# Sequence changes in a minibinder against a DUF2147 protein

The target is a DUF2147 domain-containing protein from Sphingobacteriaceae.

Target sequence: MNATVITLFLCLFTSQTKIVEPKTPANLILGKWMSTQKNLIVEVYREDNEFRAKVFWFSDKDNTSKPMASRTDWRNPDENLRKRKLLGMDILKDLQYNSESKRWEDGLIYDPVSGREWSSVAYFDDQGNLKVKGYWHFEFISKTLTFSKIGS

Starting binder sequence: SYSDMPFEEFKEVARKKIEELEGKAVADKLLSDPDEVEATSDFFTGFGLFGGSSPENDVTISDDDSQ

All structures and binding effects here are model predictions, and experiments could show something different.

## Candidate 1: Glu22Arg

This change reverses a charge in the binder's first helix. Glu22 has no contacts to describe, because the starting design cannot be placed reliably on the target.

The change is predicted to be advantageous, and this candidate becomes the baseline, the design against which the next change is judged. Arg22 lies against target Phe138 and Phe140. Arginine's long chain and flat, positively charged end suit aromatic rings, which probably makes it a better partner here than glutamate.

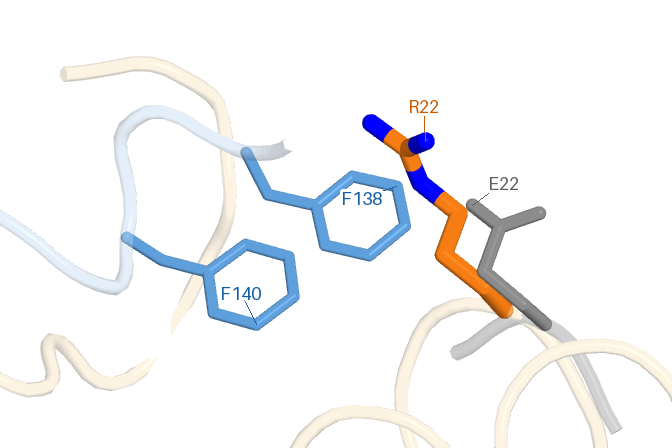
Glu22Arg, with the old side chain in gray, the new one in orange, and target Phe138 and Phe140 in blue. In every panel, a dashed line is a polar contact in that particular model; the text counts only contacts that most of the models share.

## Candidate 2: Lys17Ile

Binder Lys17, also in the first helix, rests on target Phe140. With isoleucine in its place, the modelled interaction gets much weaker, so lysine stays.

The candidate has no dependable binding position, which leaves the cause uncertain. Lysine can lay its flexible chain along a ring while keeping its charge in water, and the shorter, branched isoleucine may lack that reach.

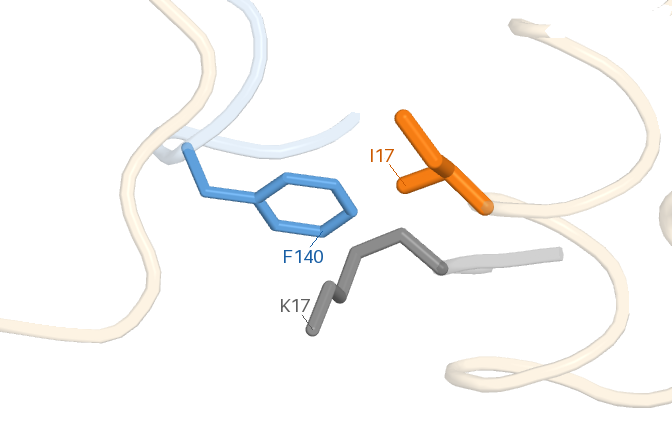
Lys17Ile beside target Phe140.

## Candidate 3: Ile61Val

Ile61 sits in the long loop after the binder's third helix and contacts target Ile141. Valine shortens it by one carbon.

This is predicted to be damaging and is not kept. The binder no longer settles into a reliable arrangement, perhaps because this baseline depends on even a small hydrophobic contact to hold the loop in place.

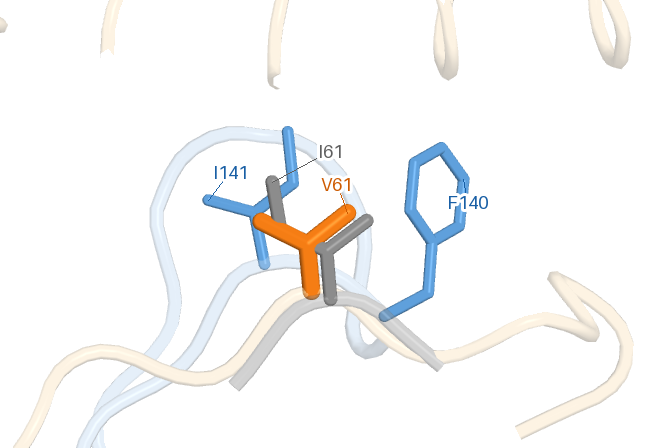
Ile61Val with target Phe140 and Ile141.

## Candidate 4: Phe43Tyr

Phe43, in the binder's third helix, nestles among target Trp118, Gly134, Tyr135, Trp136, Ile141, Ser142 and Lys143, and makes a backbone hydrogen bond to Lys143. Tyrosine adds a hydroxyl to its ring.

The modelled interaction gets weaker, and the baseline keeps phenylalanine. Tyr43 retains Trp118 and Lys143 and reaches target Asp111, but leaves the rest of the pocket. Binder Leu31, Glu36 and Thr40 find new contacts with the target's tryptophans, while binder Ile18, Glu36 and Asp42 lose target Phe138, His137 and Arg116, respectively. The hydroxyl probably fits poorly in this largely nonpolar pocket and forces its surroundings to adjust.

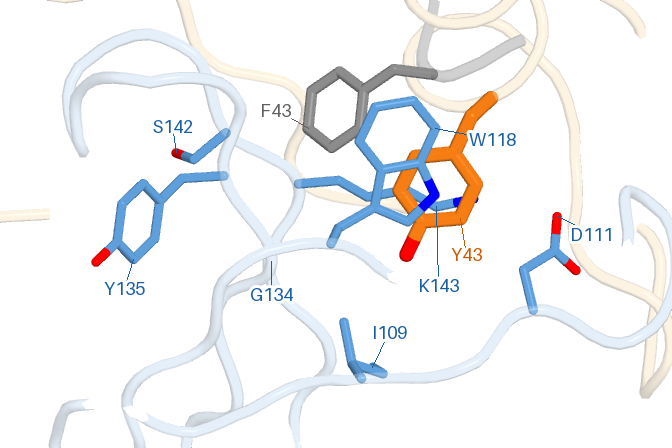
Phe43Tyr among target residues including Asp111, Trp118, Tyr135 and Lys143.

## Candidate 5: Gly51Ala

Gly51 lies in the binder's long loop and has no consistent contact with the target. Giving it a methyl group is predicted to be advantageous, and Ala51 joins Arg22 in the baseline.

The alanine only grazes target Asn39. Elsewhere, binder Leu31 gains contact with target Trp136, and binder Glu56 forms a hydrogen bond to target Gln37. With so little direct contact, the likely benefit is a less flexible backbone, since glycine allows a loop many more conformations than other residues do.

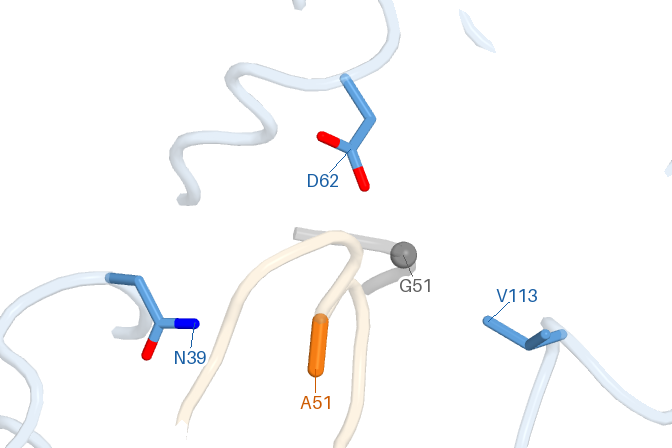
Gly51Ala with target Asn39, Asp62 and Val113.

## Candidate 6: Asp58Ser

Serine replaces binder Asp58, a loop residue in light contact with target Ser142 and Lys143. The change is predicted to be tolerated, without a gain, so the baseline stands.

Ser58 brushes the same residues, suggesting that the negative charge contributes little. Hydrogen bonds from the binder's Gly46 backbone to target Lys143 and from binder Glu56 to target Gln37 disappear at no evident cost.

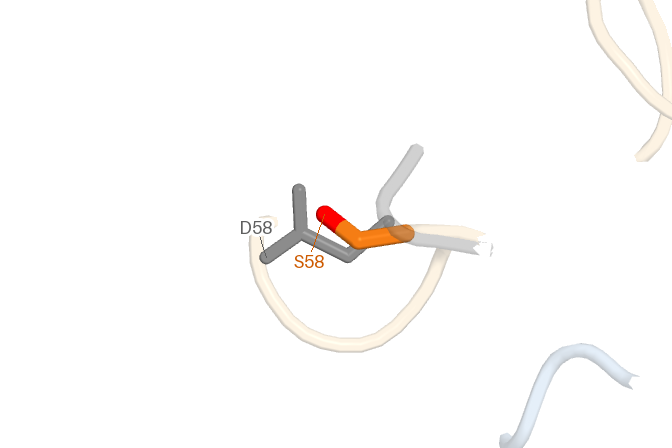
Asp58Ser, with no target residue near enough to be drawn.

## Candidate 7: Phe44Leu, Ser53Ala and Ile61Gln

Binder Phe44, in the third helix, makes a backbone hydrogen bond to target Lys143. In the binder's loop, Ser53 has no lasting target contact, and Ile61 now only skims target Phe140 and Ile141.

Together the changes make the modelled interaction much weaker, and none is kept. Leu44 preserves the backbone bond, Ala53 grazes target Val113, and Gln61 ends up by target Trp74 and Arg75. The binder shifts: its Tyr2, Phe10 and Ala39 meet target Phe140, Ile141 and Trp136, while its Arg22, Ile18 and Leu31 lose those partners. That rearrangement may be the cost, but it cannot be assigned to any single change.

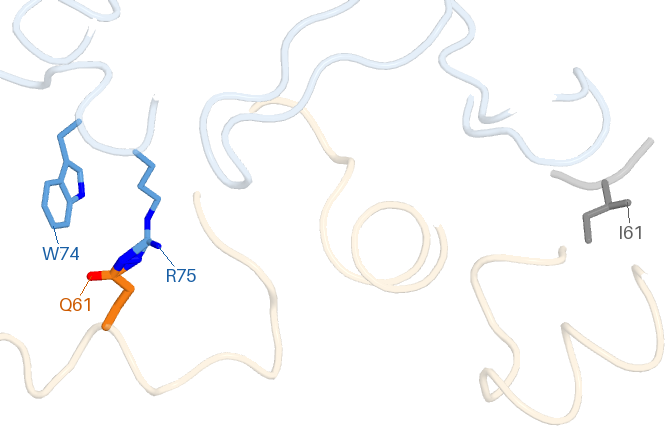
Ile61Gln near target Trp74 and Arg75, with the old binder overlaid on the new pose.

## Candidate 8: Phe43Ile

This change puts a branched aliphatic side chain where binder Phe43 fills the pocket between target Trp118, Trp136, Ile141 and Lys143. The modelled interaction stays about as strong, and Phe43 remains in the baseline.

Ile43 contacts target Trp118, Gly134, Tyr135, Ile141 and Ser142. The binder moves, bringing its Tyr2 and Phe10 onto the target's Phe140 and Ile141 patch as its Ile18, Leu21 and Arg22 lose contacts there. Set beside the tyrosine result, this suggests that the pocket needs a nonpolar occupant more than it needs a ring.

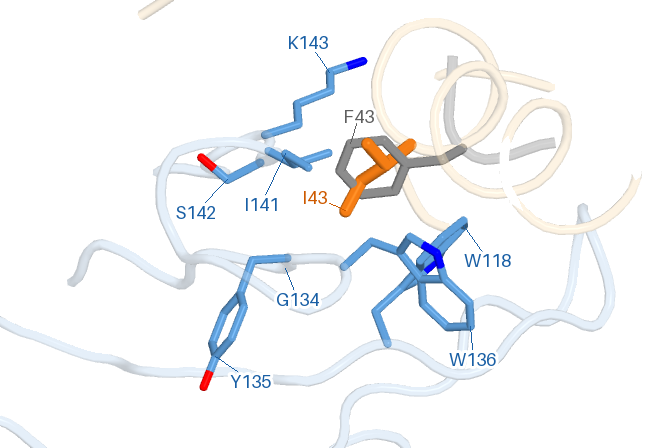
Phe43Ile among target residues including Trp118, Tyr135, Trp136 and Ile141.

## Candidate 9: Leu49Pro

Binder Leu49, in the loop, lies against target Asp111. Proline here is predicted to be strongly damaging and is dropped.

Pro49 contacts target Val113 instead. Binder Ala39 gains target Arg116, and binder Glu56 loses its bond to target Gln37. Proline restricts the backbone to a narrow range of angles and removes its amide hydrogen, so it may impose a shape that this stretch cannot use.

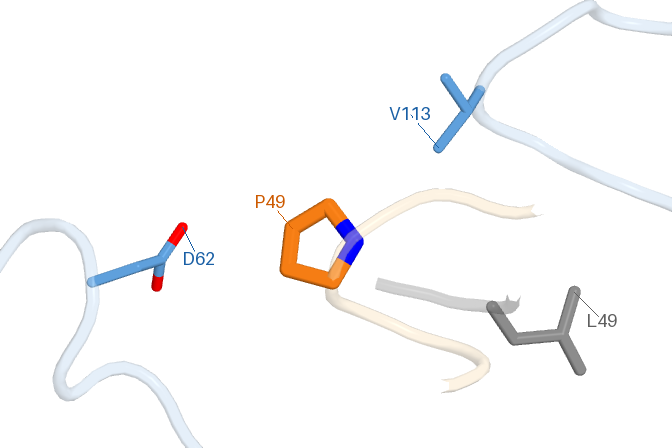
Leu49Pro with target Asp62 and Val113, the old binder superimposed on the new pose.

## Candidate 10: Ala39Gln

Ala39, in the binder's third helix, sets its methyl group against target Trp118. Glutamine is longer and polar.

The modelled interaction becomes far weaker, leaving the baseline as it is. No reliable bound arrangement emerges. A plausible reading is that the helix passes too close to the target here to accommodate a long side chain.

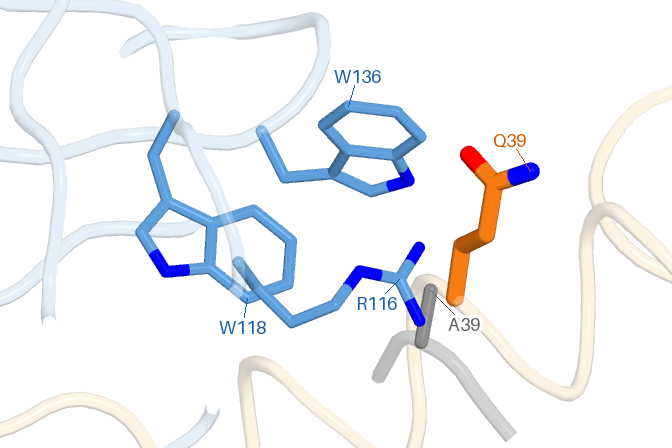
Ala39Gln with target Arg116, Trp118 and Trp136.

## Candidate 11: Phe47Gly, Phe50Trp and Asp65Ile

All three positions are in the binder's loop. Phe47 contacts target Ile109, Trp118, Gly134, Lys143 and Leu145, with a backbone hydrogen bond to Asp111. Phe50 sits among target Leu40, Val55, Phe58, Leu86, Met89 and Pro112, and Asp65 rests on target Phe140.

The combination is predicted to be severely damaging and is not carried forward. The binder cannot be positioned with any certainty. Removing the Phe47 ring probably empties a hydrophobic site, and tryptophan may crowd the Phe50 site, although the three effects cannot be separated.

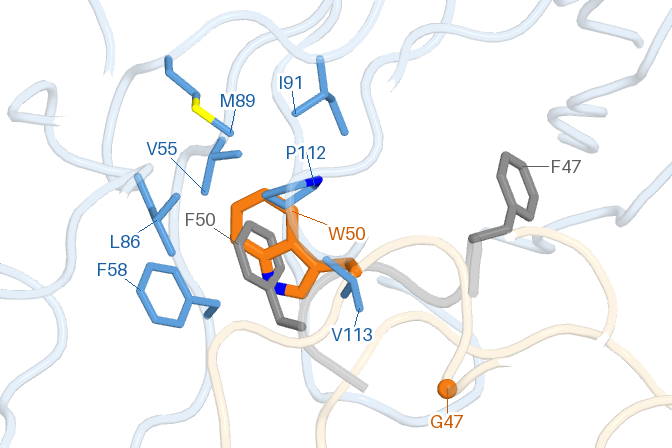
Phe50Trp and Phe47Gly with target residues including Val55, Phe58, Ile91 and Pro112.

## Candidate 12: Glu56Arg

Binder Glu56 reaches from the loop to form a hydrogen bond with target Gln37. Reversing its charge makes the modelled interaction much weaker, so glutamate stays.

Arg56 makes only glancing contact with target Gln37 and Lys143, and binder Ala39 loses target Trp118. The missing hydrogen bond is unlikely to be the whole explanation, since Asp58Ser loses it harmlessly. A bulky positive group near Lys143 may be the larger problem.

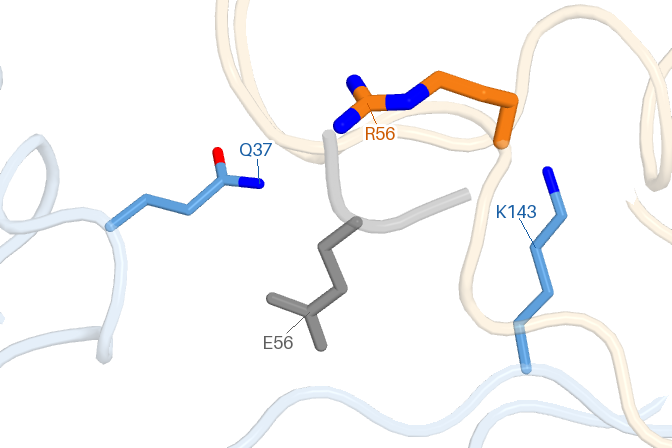
Glu56Arg with target Gln37 and Lys143, the old binder overlaid on the new pose.

## Candidate 13: Thr40Leu

Thr40, in the binder's third helix, touches target Trp136. Leucine at this position is predicted to be advantageous and enters the baseline.

Binder Leu40 contacts the same tryptophan. Binder Leu30 takes over from Leu31 against that ring, and the bond from binder Glu56 to target Gln37 is lost. Leucine offers the ring more nonpolar surface and favors a helix more than threonine does, and either property could account for the gain.

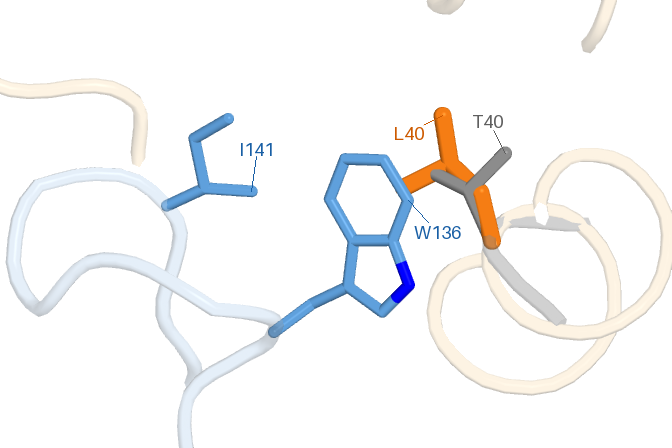
Thr40Leu beside target Trp136 and Ile141.

## Candidate 14: Ala51Trp

A large aromatic side chain replaces binder Ala51, which lightly touches target Asn39 and Asp62 from the loop. The modelled interaction is essentially unchanged, and alanine is retained.

Trp51 reaches target Phe58, but the added contact brings no net benefit. This fits the idea that the earlier gain here comes from replacing glycine, with side-chain size mattering little.

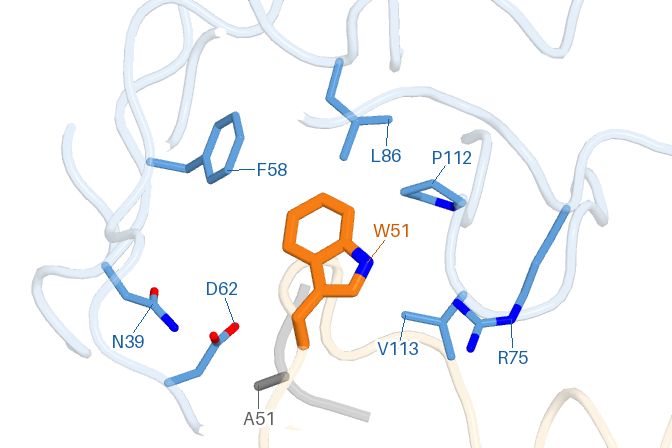
Ala51Trp with target residues including Asn39, Phe58 and Asp62.

## Candidate 15: Ala14Val, Ala39Ser and Phe44Gln

In the binder's first helix, Ala14 just reaches target Ile141. In its third helix, Ala39 rests on target Trp118, and Phe44 bonds through its backbone to target Lys143.

With all three changes, the modelled interaction gets stronger, and the set becomes part of the baseline. Val14 contacts target Trp136 and Ile141. Ser39 lies against target Arg116 and Trp118 and forms a hydrogen bond to Trp136, while Gln44 keeps the backbone bond. Binder Val26, Phe50 and Ser54 gain target Phe138, Ile91 and Gln37, respectively. Binder Glu36 loses its bond to Trp136, and binder Leu49 loses target Leu40.

Valine may fill a gap, and serine may be small enough to add a polar contact where glutamine seems not to fit. No change is tested alone, so the credit belongs to the group.

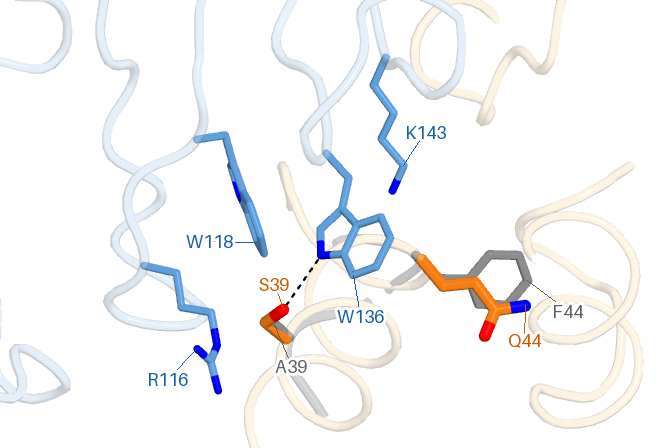
Ala39Ser and Phe44Gln with target Arg116, Trp118, Trp136 and Lys143.

## Candidate 16: Asp58Gln

Binder Asp58, still at the edge of target Ser142 and Lys143, becomes a longer, neutral residue. Glutamine is predicted to be tolerated but no better, and the baseline keeps aspartate.

Gln58 has the same faint contacts. As with serine, the result suggests that the target asks little of this loop side chain.

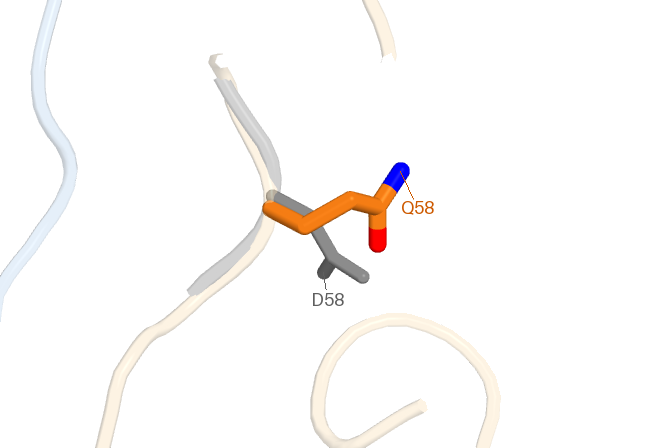
Asp58Gln, with no target residue within drawing distance.

## Candidate 17: Ala51Ser

This change adds a hydroxyl to binder Ala51, which grazes target Asn39. The modelled interaction holds about level, so Ala51 stays.

Ser51 forms a hydrogen bond to target Gln37, while binder Ser54 loses that residue and binder Phe50 loses target Ile91. These may offset one another, and a hydrogen bond often gains little when it merely replaces one to water.

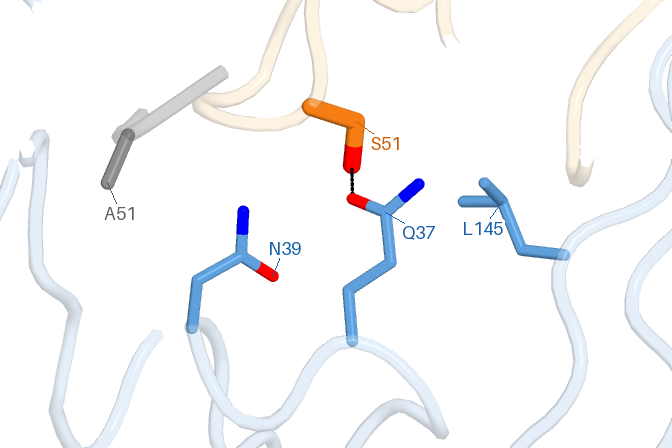
Ala51Ser with target Gln37, Asn39 and Leu145, the old binder superimposed on the new pose.

## Candidate 18: Gly48Ser

Binder Gly48, in the loop, makes slight contact with target Asp111 and Val113. Serine is predicted to be tolerated, with no advantage, and is not adopted.

Ser48 only skims Val113. There seems to be room for a small side chain, but replacing a loop glycine does not automatically help.

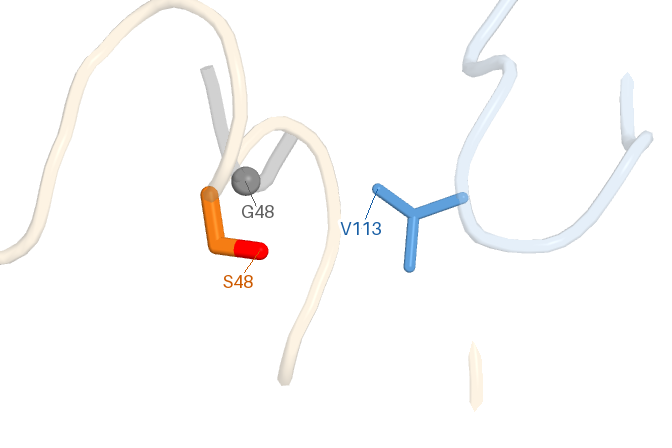
Gly48Ser beside target Val113.

## The resulting design

Candidate 15 is the best overall, carrying Ala14Val, Glu22Arg, Ala39Ser, Thr40Leu, Phe44Gln and Gly51Ala. Its modelled interaction is far stronger than that of the starting design, and its interface is predicted with confidence.

Final binder sequence: SYSDMPFEEFKEVVRKKIEELRGKAVADKLLSDPDEVESLSDFQTGFGLFAGSSPENDVTISDDDSQ

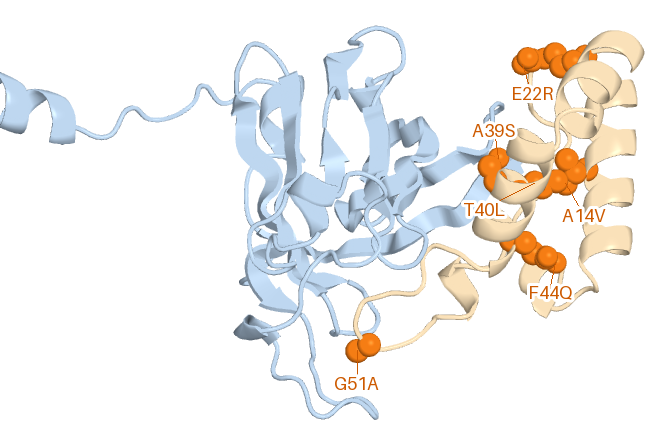
The whole complex, with the target in pale blue, the binder in pale orange, and side chains that differ from the start as orange spheres.

## What this target wants from a binder

The predictions favor broad coverage of the target's hydrophobic patch at Trp136, Phe138, Phe140 and Ile141. Binder Val14, Ile18, Leu21, Val26, Leu30 and Leu40 supply nonpolar surface, while the long, positive Lys17 and Arg22 lie against the phenylalanines. Isoleucine at 17 and glutamate at 22 are disfavored.

Around target Trp118, they favor a small residue at binder position 39, alanine or serine, and a nonpolar one at 43, phenylalanine or isoleucine. Glutamine at 39 and tyrosine at 43 fare worse. Nearby, binder Asp42 forms a salt bridge with target Arg116, and binder Glu36 bonds to target His137, though neither is varied.

In the binder's loop, Phe47 covers target Trp118 and Gly134, and Phe50 meets target Leu40, Ile91 and Pro112. Both look worth keeping, although they are changed only as part of a group. Binder Glu56, which ends up bonded to target Thr36 and Thr146, is much preferred to arginine, and isoleucine is preferred to valine at 61. Backbone hydrogen bonds tie binder residues 43, 44 and 46 to target Lys143, and residues 47, 60 and 62 to target Asp111, Ser142 and Phe140. Loop shape therefore probably matters, and the predictions argue against proline at 49 and glycine at 51. Binder positions 48, 51 and 58 otherwise accept the alternatives tried, with little predicted effect on binding.